# Fitting a nanobody to the helical face of a bacterial toxin

A lone phenylalanine, set among leucines and a methionine, marked the site examined here on a toxin from Alteromonadales. The site was mostly helical, with a short stretch of strand at one side and polar residues around its hydrophobic patch.

Target sequence: MSEYTLSNRAVDDLTRIYQYTVADFGIEQADAYLNGMQECFNLLASKPKIANNVTDIRAGYLRYLYRKHSIFFKVRTKDIFIVRVLHQQMKYELHLTS

Starting nanobody (VHH) sequence: QVQLQESGGGLVQAGGSLRLSCAASRSDVTFPRMNWYRQPPGMQRELVATIDILLTTDYADSVKGRFTISRDRARNTVYLQMNSLKPEDTGVYYCNAEEKDYDTGRGYDYWGQGTQVTVSS

Predicted complex (target, then binder):
Amino acid sequence: MSEYTLSNRAVDDLTRIYQYTVADFGIEQADAYLNGMQECFNLLASKPKIANNVTDIRAGYLRYLYRKHSIFFKVRTKDIFIVRVLHQQMKYELHLTS
Amino acid sequence: QVQLQESGGGLVQAGGSLRLSCAASRSDVTFPRMNWYRQPPGMQRELVATIDILLTTDYADSVKGRFTISRDRARNTVYLQMNSLKPEDTGVYYCNAEEKDYDTGRGYDYWGQGTQVTVSS
Repeated sequence: MSEYTLSNRAVDDLTRIYQYTVADFGIEQADAYLNGMQECFNLLASKPKIANNVTDIRAGYLRYLYRKHSIFFKVRTKDIFIVRVLHQQMKYELHLTS
Repeated sequence: QVQLQESGGGLVQAGGSLRLSCAASRSDVTFPRMNWYRQPPGMQRELVATIDILLTTDYADSVKGRFTISRDRARNTVYLQMNSLKPEDTGVYYCNAEEKDYDTGRGYDYWGQGTQVTVSS
């Protein structure tokens, strides 16, 4: 059975995502987003090749876009290791209001 | 400032069950991790169970299969269902919530006052 493991930093990333999603869109939407993200982690654990290599950032790291966030992870012997979950359009969103 | 309040402790016979609850004073704060610790009489505080924002859990070996941690993210509440209790489970049970700001490097721990669990043989 393929599994995923979250880094401490990725847990913090998801916590911030949840918090501001609750603030902007409410609890139901925030729960649905995190549940979908978790399903995505399970998919990546089973089929990591659907992600893109990002060797220009870190050797051995993969990137997968889930809706508005990029998932950065690496493949290990028995699992995948989720390193970060970063807003794909953070710079883009900052420019949207100017 | 966040305050944590535990409830649900008490006296129970060996083999019995208790359900502990811990509520945060604010619902607008989201913690990456919430934990249960316990302090047996005359001993140091020890980690019992942990749960993160994705509801992933981990347990001390001594309680695996008997205790279940769960969390209500929206209410900032964490629970500990304790089944098949043993006298060695006796102690003060503490709720703990962790907060860490990786940008500043500052970490904060919030602790409840504790709730006594006594398991009689």

All structures and outcomes below were computed by a structure prediction model, and real binding may differ. Residues were numbered sequentially along each chain, without an antibody numbering scheme.

In the starting complex, the binder's CDR1 lay along the target helix bearing Asn8, Thr15 and Gln19, while CDR2 reached the patch around target Phe41. Framework Arg73 formed a salt bridge with target Asp31, and CDR3 rested near target Asp12. Each design was built from the best one so far, called the baseline, and compared with it.

## Design 1: Asp28Phe and Tyr102Trp

The backbone of Asp28 in CDR1 hydrogen-bonded to target Gln19, and Tyr102 in CDR3 lay against target Arg9 and Asp12. The predicted outcome of Asp28Phe with Tyr102Trp was essentially no change in engagement of the target.

Phe28 made no lasting contact, while Trp102 lay against target Asp12 and Arg16. The hydrogen bond to Gln19 seemed dispensable, unless the tryptophan compensated for it. Neither substitution was kept.

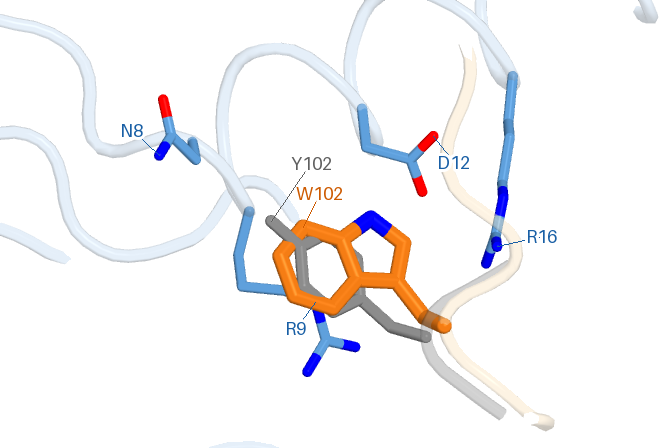
Tyr102Trp is shown near target Arg9, Asp12 and Arg16, with the old side chain gray, the new one orange and target residues blue. Here and below, any dashes link polar atoms that lie close in one sampled model; the text goes by what most predictions agree on, which may be fewer bonds.

## Design 2: Ile53Tyr

Ile53 in CDR2 made glancing contact with target Val11, Leu14, Thr15, Tyr18 and Leu34. With Ile53Tyr, the complex was expected to be far less stable.

The variant could not be placed reliably on the target. A light touch on surrounding residues need not mean spare room, and the phenol ring was probably too large. Ile53 stayed.

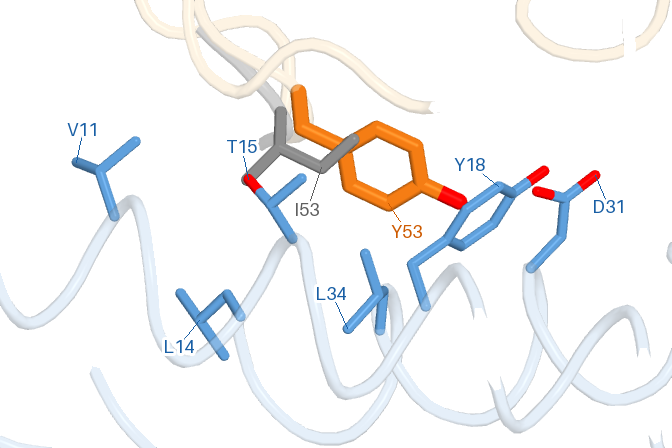
Ile53Tyr is laid onto the earlier design's pose, among target Val11, Leu14, Thr15, Tyr18 and Leu34.

## Design 3: Thr56Phe

Thr56 in CDR2 only brushed target Gln38. In the model, Thr56Phe appeared to impair binding.

No dependable binding arrangement emerged, so the cause was uncertain. A bulky, nonpolar ring may have suited this partly polar edge poorly. The baseline stood.

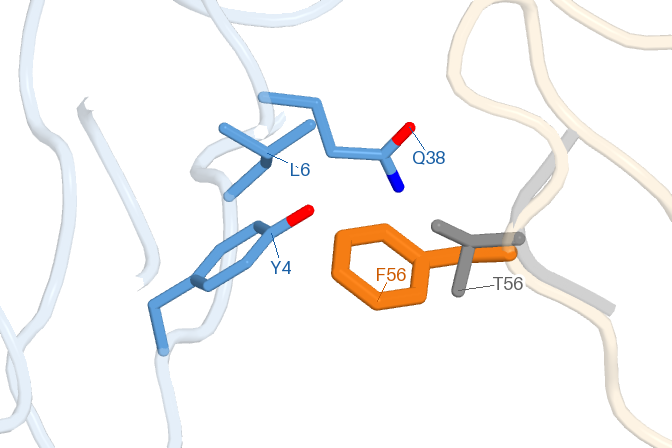
Thr56Phe is shown with target Tyr4, Leu6 and Gln38.

## Design 4: Asp28Ile and Pro32Tyr

In CDR1, Asp28 bonded through its backbone to target Gln19, and Pro32 rested on target Thr15. Predicted affinity with Asp28Ile and Pro32Tyr declined from the baseline.

The position of the binder became uncertain. Tyrosine may have crowded the target helix, or isoleucine may have disturbed the loop, but the two effects could not be separated. Both were discarded.

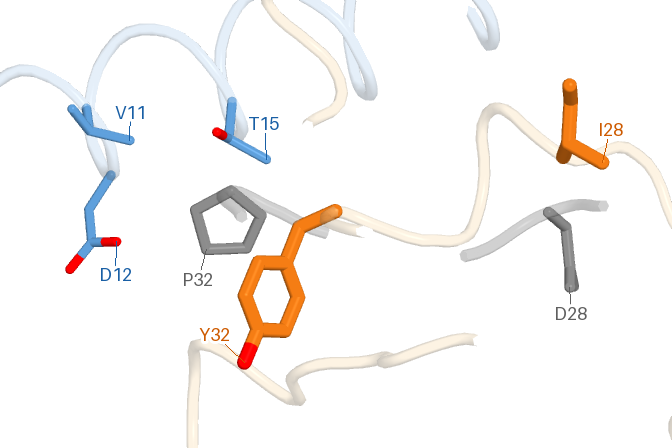
Pro32Tyr and Asp28Ile are shown with target Val11, Asp12 and Thr15.

## Design 5: Pro32Arg

This design replaced Pro32 alone, removing the ring that rested on target Thr15. The computed outcome of Pro32Arg was about the same engagement as before.

Arg32 lay along target Val11 and Thr15, hydrogen-bonded to the backbone of Asn8 and formed a salt bridge with Asp12. Binder Ile53 and Tyr102 also reached target Thr15, and binder Thr56 bonded to target Tyr4. These additions brought no clear benefit, perhaps because immobilizing and desolvating arginine offset them. Proline remained.

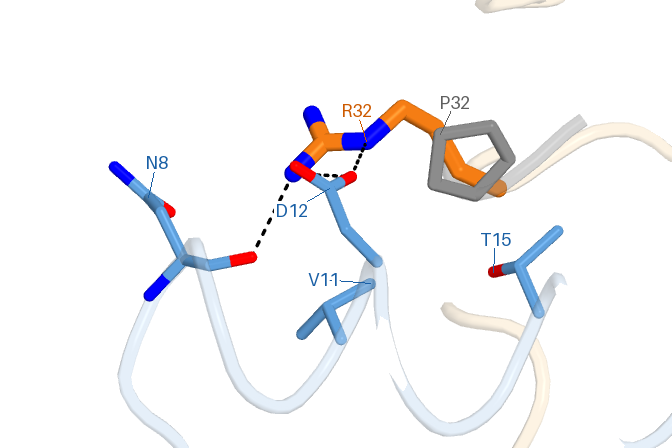
Pro32Arg is shown beside target Asn8, Val11, Asp12 and Thr15.

## Design 6: Leu54Met

Leu54 in CDR2 sat against target Leu6, Leu14, Leu34 and Phe41, with its backbone hydrogen-bonded to Gln38. Once the binder acquired Leu54Met, the complex was predicted to be more stable.

Met54 preserved those interactions and also packed against target Met37 and Gln38. Its longer, unbranched side chain probably followed the hydrophobic pocket more closely than leucine could. This design became the baseline.

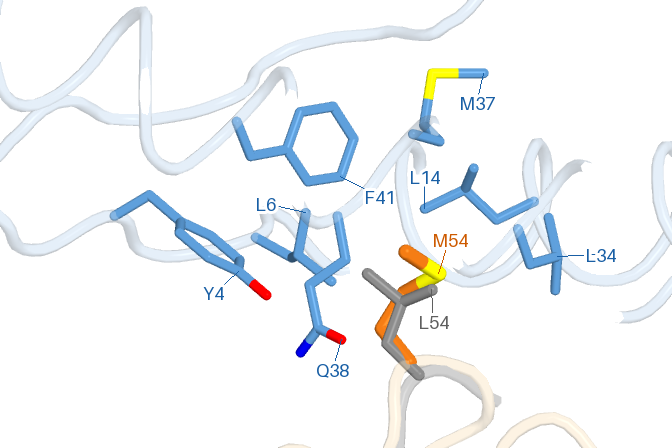
Leu54Met is shown among target Leu6, Leu14, Leu34, Met37, Gln38 and Phe41.

## Design 7: Thr57Pro and Tyr102Phe

Thr57 in CDR2 had no persistent contact with the target, and Tyr102 now lay against target Asp12 and Arg16. Together, Thr57Pro and Tyr102Phe appeared to improve modelled binding.

Pro57 also stayed clear of the target. Phe102 added contact with target Thr15, and binder Lys100 settled against target Asp12. Losing the hydroxyl may have let the ring sit more closely, or proline may have stiffened CDR2, but neither could be credited alone. Both entered the baseline.

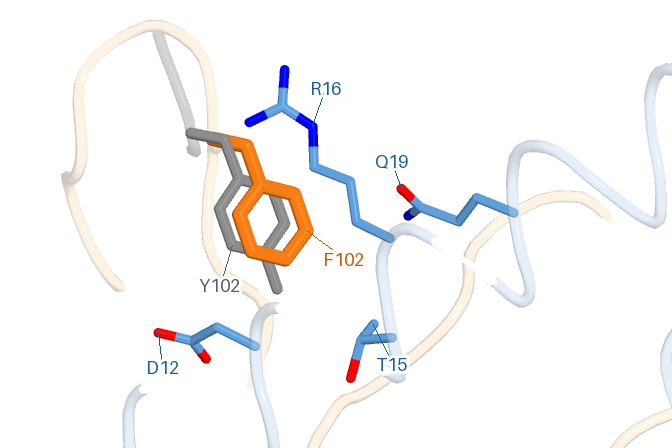
Tyr102Phe is shown with target Asp12, Thr15, Arg16 and Gln19.

## Design 8: Asp52Gly

Asp52 in CDR2 just grazed target Leu6 and Val11. The predicted outcome of Asp52Gly was a large loss of engagement.

Gly52 had no stable contact, and binder Arg33 lost its hydrogen bond to target Asn8. The aspartate's own contacts hardly explained such a loss. It may have held Arg33 or the loop in position, a role that glycine could not fill. Asp52 was retained.

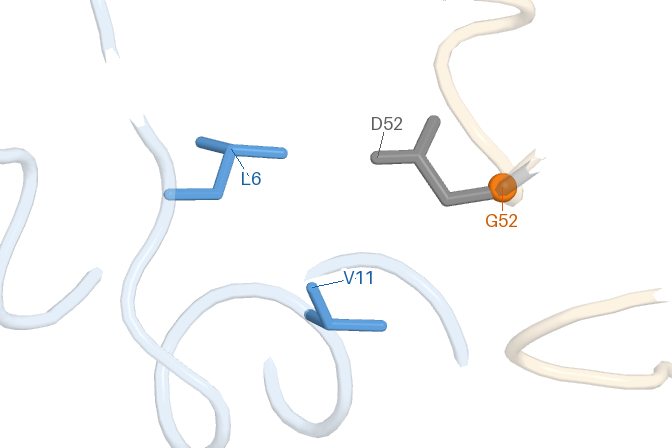
Asp52Gly is shown near target Leu6 and Val11.

## Design 9: Arg33Gln and Asp52Ser

Arg33 in CDR1 hydrogen-bonded to target Asn8, while Asp52 lightly touched target Leu6 and Val11. With Arg33Gln and Asp52Ser, the complex was expected to be less stable.

Gln33 merely brushed target Val11, and Ser52 made no consistent contact. Both were polar, but shorter and uncharged, and the bond to Asn8 was gone. Either could have caused the decline, and neither was kept.

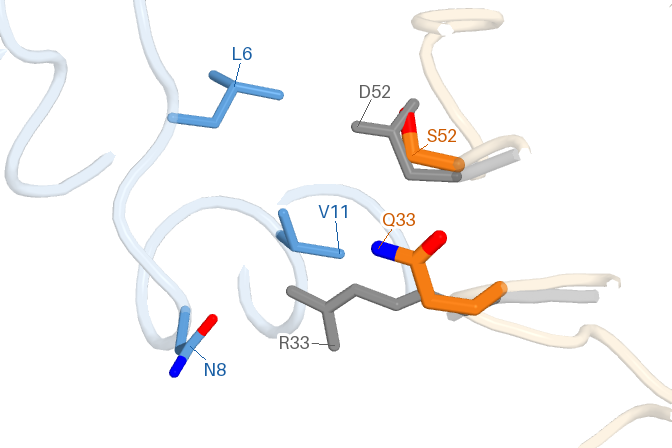
Arg33Gln and Asp52Ser are shown with target Leu6, Asn8 and Val11.

## Design 10: Ile53Tyr

In the current baseline, Ile53 packed against target Leu14 and Tyr18. On this background, Ile53Tyr appeared to impair predicted binding severely.

As in Design 2, the binder could not be positioned with confidence. The intervening substitutions had apparently made no room for an aromatic ring, and the baseline was unchanged.

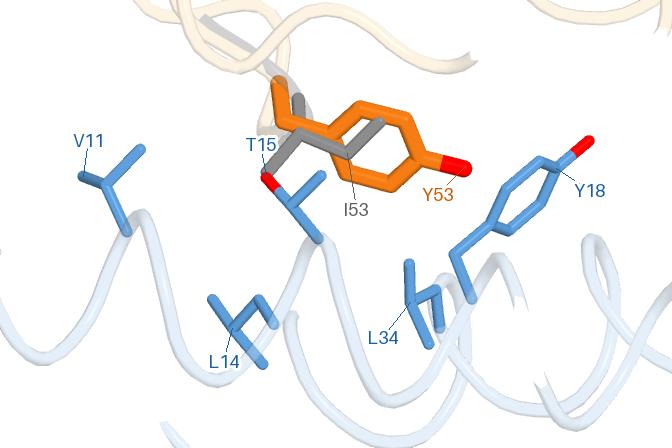
Ile53Tyr is shown among target Val11, Leu14, Thr15, Tyr18 and Leu34.

## Design 11: Ile53Gln

Here glutamine replaced the isoleucine lying against target Leu14 and Tyr18. Computed affinity with Ile53Gln fell far below the baseline.

Again there was no reliable model of the complex. Glutamine is slimmer than tyrosine, so bulk alone was an unlikely explanation. Placing an amide among largely nonpolar neighbors was probably costly, and the substitution was dropped.

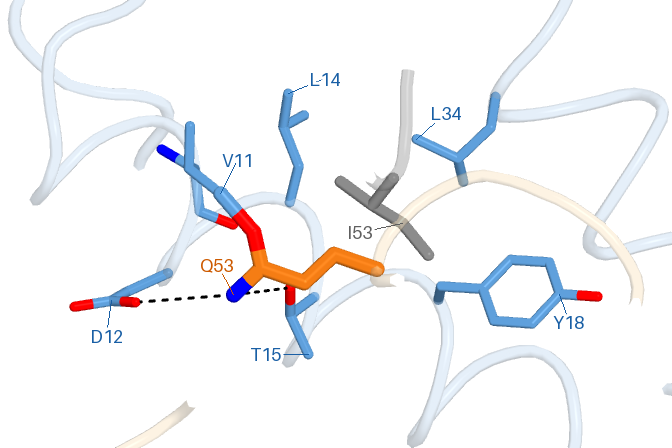
Ile53Gln is shown with target Val11, Leu14, Thr15, Tyr18 and Leu34.

## Design 12: Ile53Leu

Ile53, still against target Leu14 and Tyr18, was exchanged for its isomer. The modelled outcome of Ile53Leu was a loss of engagement, though a smaller one than with tyrosine or glutamine.

Leu53 met target Thr15 and Leu34 instead, and binder Arg33 lost its bond to target Asn8. Since size and hydrophobicity were conserved, the position seemed to depend on isoleucine's branching near the backbone as well. Ile53 stayed.

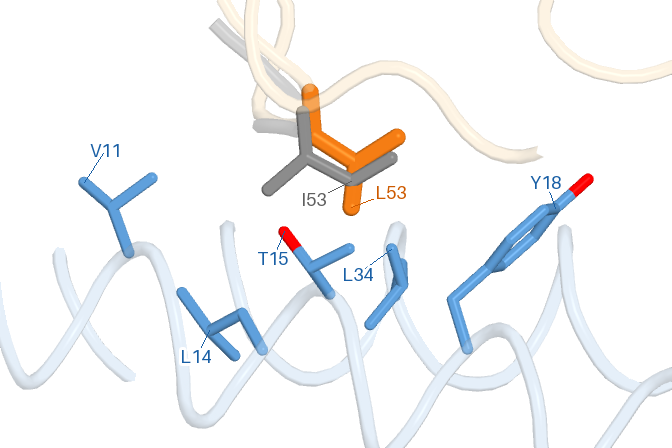
Ile53Leu is shown among target Val11, Leu14, Thr15, Tyr18 and Leu34.

## Design 13: Thr30Tyr and Asp52Ile

Thr30 in CDR1 nestled against target Thr15, Tyr18 and Gln19, and Asp52 skimmed target Leu6 and Val11. With Thr30Tyr and Asp52Ile, the complex was predicted to be much less stable.

Tyr30 touched only target Tyr18, and Ile52 packed on target Val11. The rest of CDR2 shifted: Ile53 reached target Val11, Leu55 took over target Leu6 from Met54, and the Met54 backbone bonded to target Tyr4. Binder Arg73 lost contact with target Leu34 and its bond to the backbone of Asp31. Either substitution might have unseated the binder, and both were rejected.

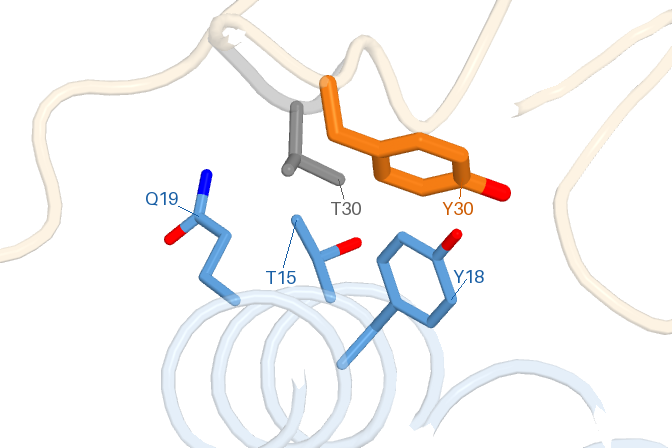
Thr30Tyr is shown beside target Thr15, Tyr18 and Gln19.

## Design 14: Arg33Leu

This design changed only Arg33, the hydrogen-bond partner of target Asn8. In the prediction, Arg33Leu appeared to impair binding greatly.

Leu33 made no lasting contact with the target. This isolated substitution suggested that the position needed arginine's reach, charge or hydrogen-bond donors, all of which leucine lacks. Arg33 was retained.

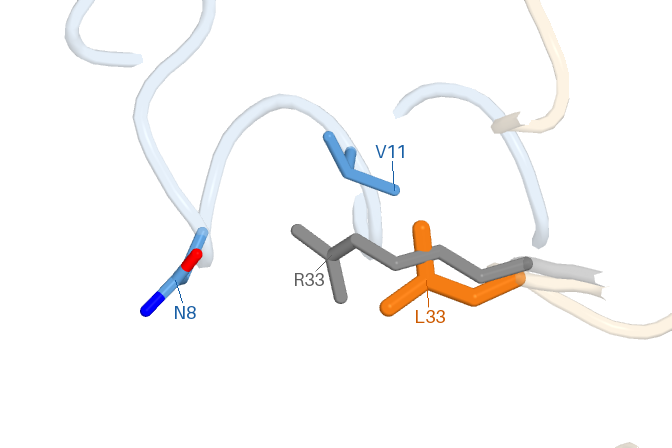
Arg33Leu is shown near target Asn8 and Val11.

## Design 15: Met54Leu and Phe102Tyr

Met54 filled the pocket around target Phe41, and Phe102 lay on target Asp12, Thr15 and Arg16. Restoring the starting residues with Met54Leu and Phe102Tyr lowered predicted affinity from the baseline.

Leu54 lost target Met37 and Gln38, including the backbone hydrogen bond, and Tyr102 touched only target Asp12. Binder Lys100 no longer packed on target Asp12, and binder Arg73 lost its bond to the backbone of target Asp31. The result agreed with Design 6 but did not isolate position 102. Met54 and Phe102 stayed.

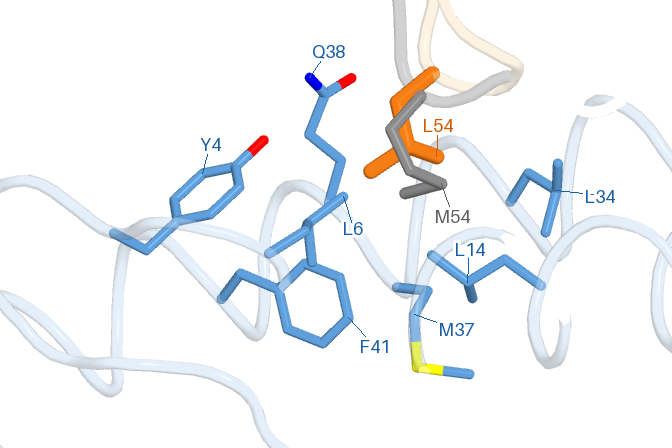
Met54Leu is shown among target Leu6, Leu14, Leu34, Met37, Gln38 and Phe41.

## Design 16: Thr56Asn

Thr56 made only faint contact with target Tyr4 and Gln38. The predicted outcome of Thr56Asn was an improvement in engagement.

Asn56 both packed against target Tyr4 and hydrogen-bonded to it. A small amide apparently reached the target's strand better than threonine, while offering a polar group that phenylalanine had lacked. This design became the baseline.

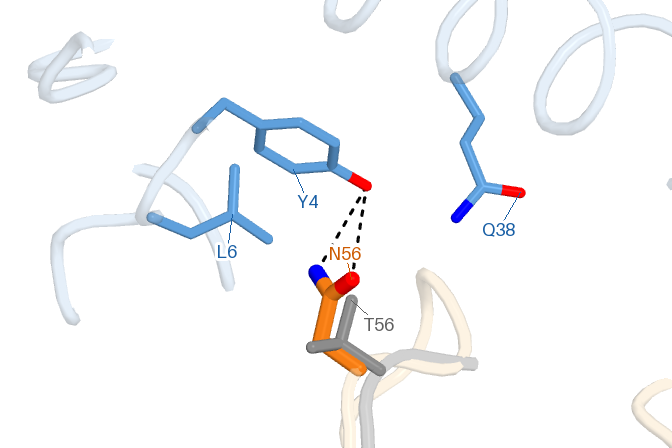
Thr56Asn is shown with target Tyr4, Leu6 and Gln38.

## Design 17: Arg33Val and Lys100Arg

Arg33 bonded to target Asn8 and lay against Val11, while Lys100 in CDR3 packed on target Asp12 and formed a salt bridge with it. With Arg33Val and Lys100Arg, the complex was expected to be far less stable.

Val33 had no persistent contact, and Arg100 kept the salt bridge but lost the packing. Given Design 14, removal of Arg33 was the likelier cause, although Lys100Arg was not tested alone. Neither was carried forward.

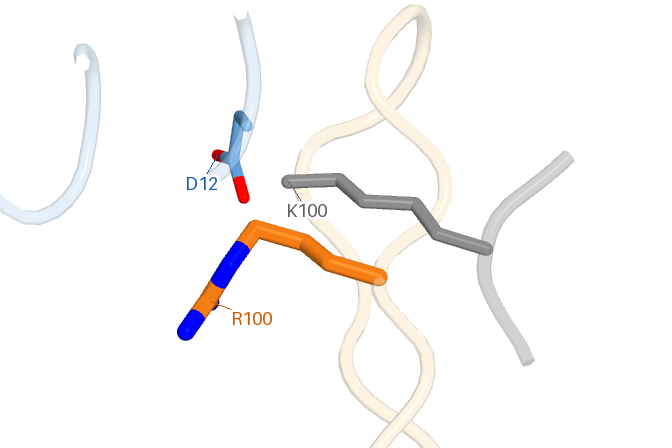
Lys100Arg is shown beside target Asp12.

## Design 18: Asp52Asn and Met54Leu

Asp52 lightly touched target Leu6 and Val11, and Met54 occupied the hydrophobic pocket. Together, Asp52Asn and Met54Leu appeared to weaken computed binding sharply.

Asn52 kept the same faint contacts. Leu54 kept the backbone bond to target Gln38 but no longer packed on it or on Met37. Binder Arg33 and Asn56 lost their packing on target Val11 and Tyr4, respectively, and binder Arg73 lost its bond to the backbone of target Asp31. The decline exceeded that of Design 15, which also carried Met54Leu, hinting that the charge of Asp52 mattered. The baseline stood.

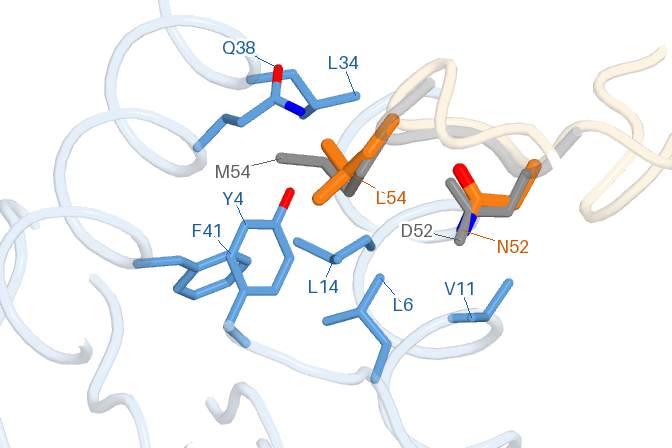
Met54Leu and Asp52Asn are shown with target Leu6, Val11, Leu14, Leu34, Gln38 and Phe41.

## What the target wanted from a binder

Design 16 was the best overall, carrying Leu54Met, Thr56Asn, Thr57Pro and Tyr102Phe. Its interface was modelled with confidence, and its predicted binding was far better than that of the starting nanobody.

Final sequence: QVQLQESGGGLVQAGGSLRLSCAASRSDVTFPRMNWYRQPPGMQRELVATIDIMLNPDYADSVKGRFTISRDRARNTVYLQMNSLKPEDTGVYYCNAEEKDFDTGRGYDYWGQGTQVTVSS

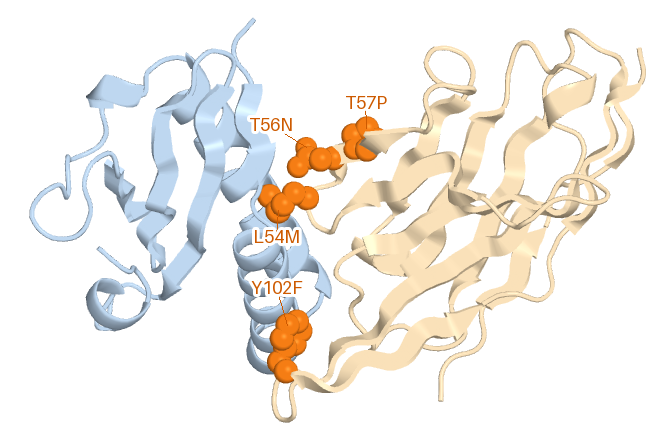
The final complex is shown with the target pale blue, the binder pale orange and the side chains that differ from the start as orange spheres.

The predictions favored a hydrophobic center in CDR2, with flexible Met54 in the pocket around target Met37 and Phe41, and branched Ile53 against target Leu14. Around it they favored polar partners: Asn56 for target Tyr4 and Arg33 for target Asn8. Asp52 touched little, yet every design that replaced it fared worse.

In CDR3, the favored design placed Phe102 across target Asp12, Thr15 and Arg16 and paired Lys100 with Asp12, although the benefit of Phe102 was never separated from that of Pro57. Thr30 and Pro32 rested on the same target helix, and framework Arg73, never varied, held target Tyr18, Asp31, Leu34 and Asn35.

The predictions argued against replacing Ile53 even with leucine, shortening Arg33 or removing the carboxylate of Asp52. They also disfavored an aromatic ring at position 56 and, less certainly, at 30 and 32. Throughout, they favored a close fit of shape and polarity over added bulk or extra contacts alone.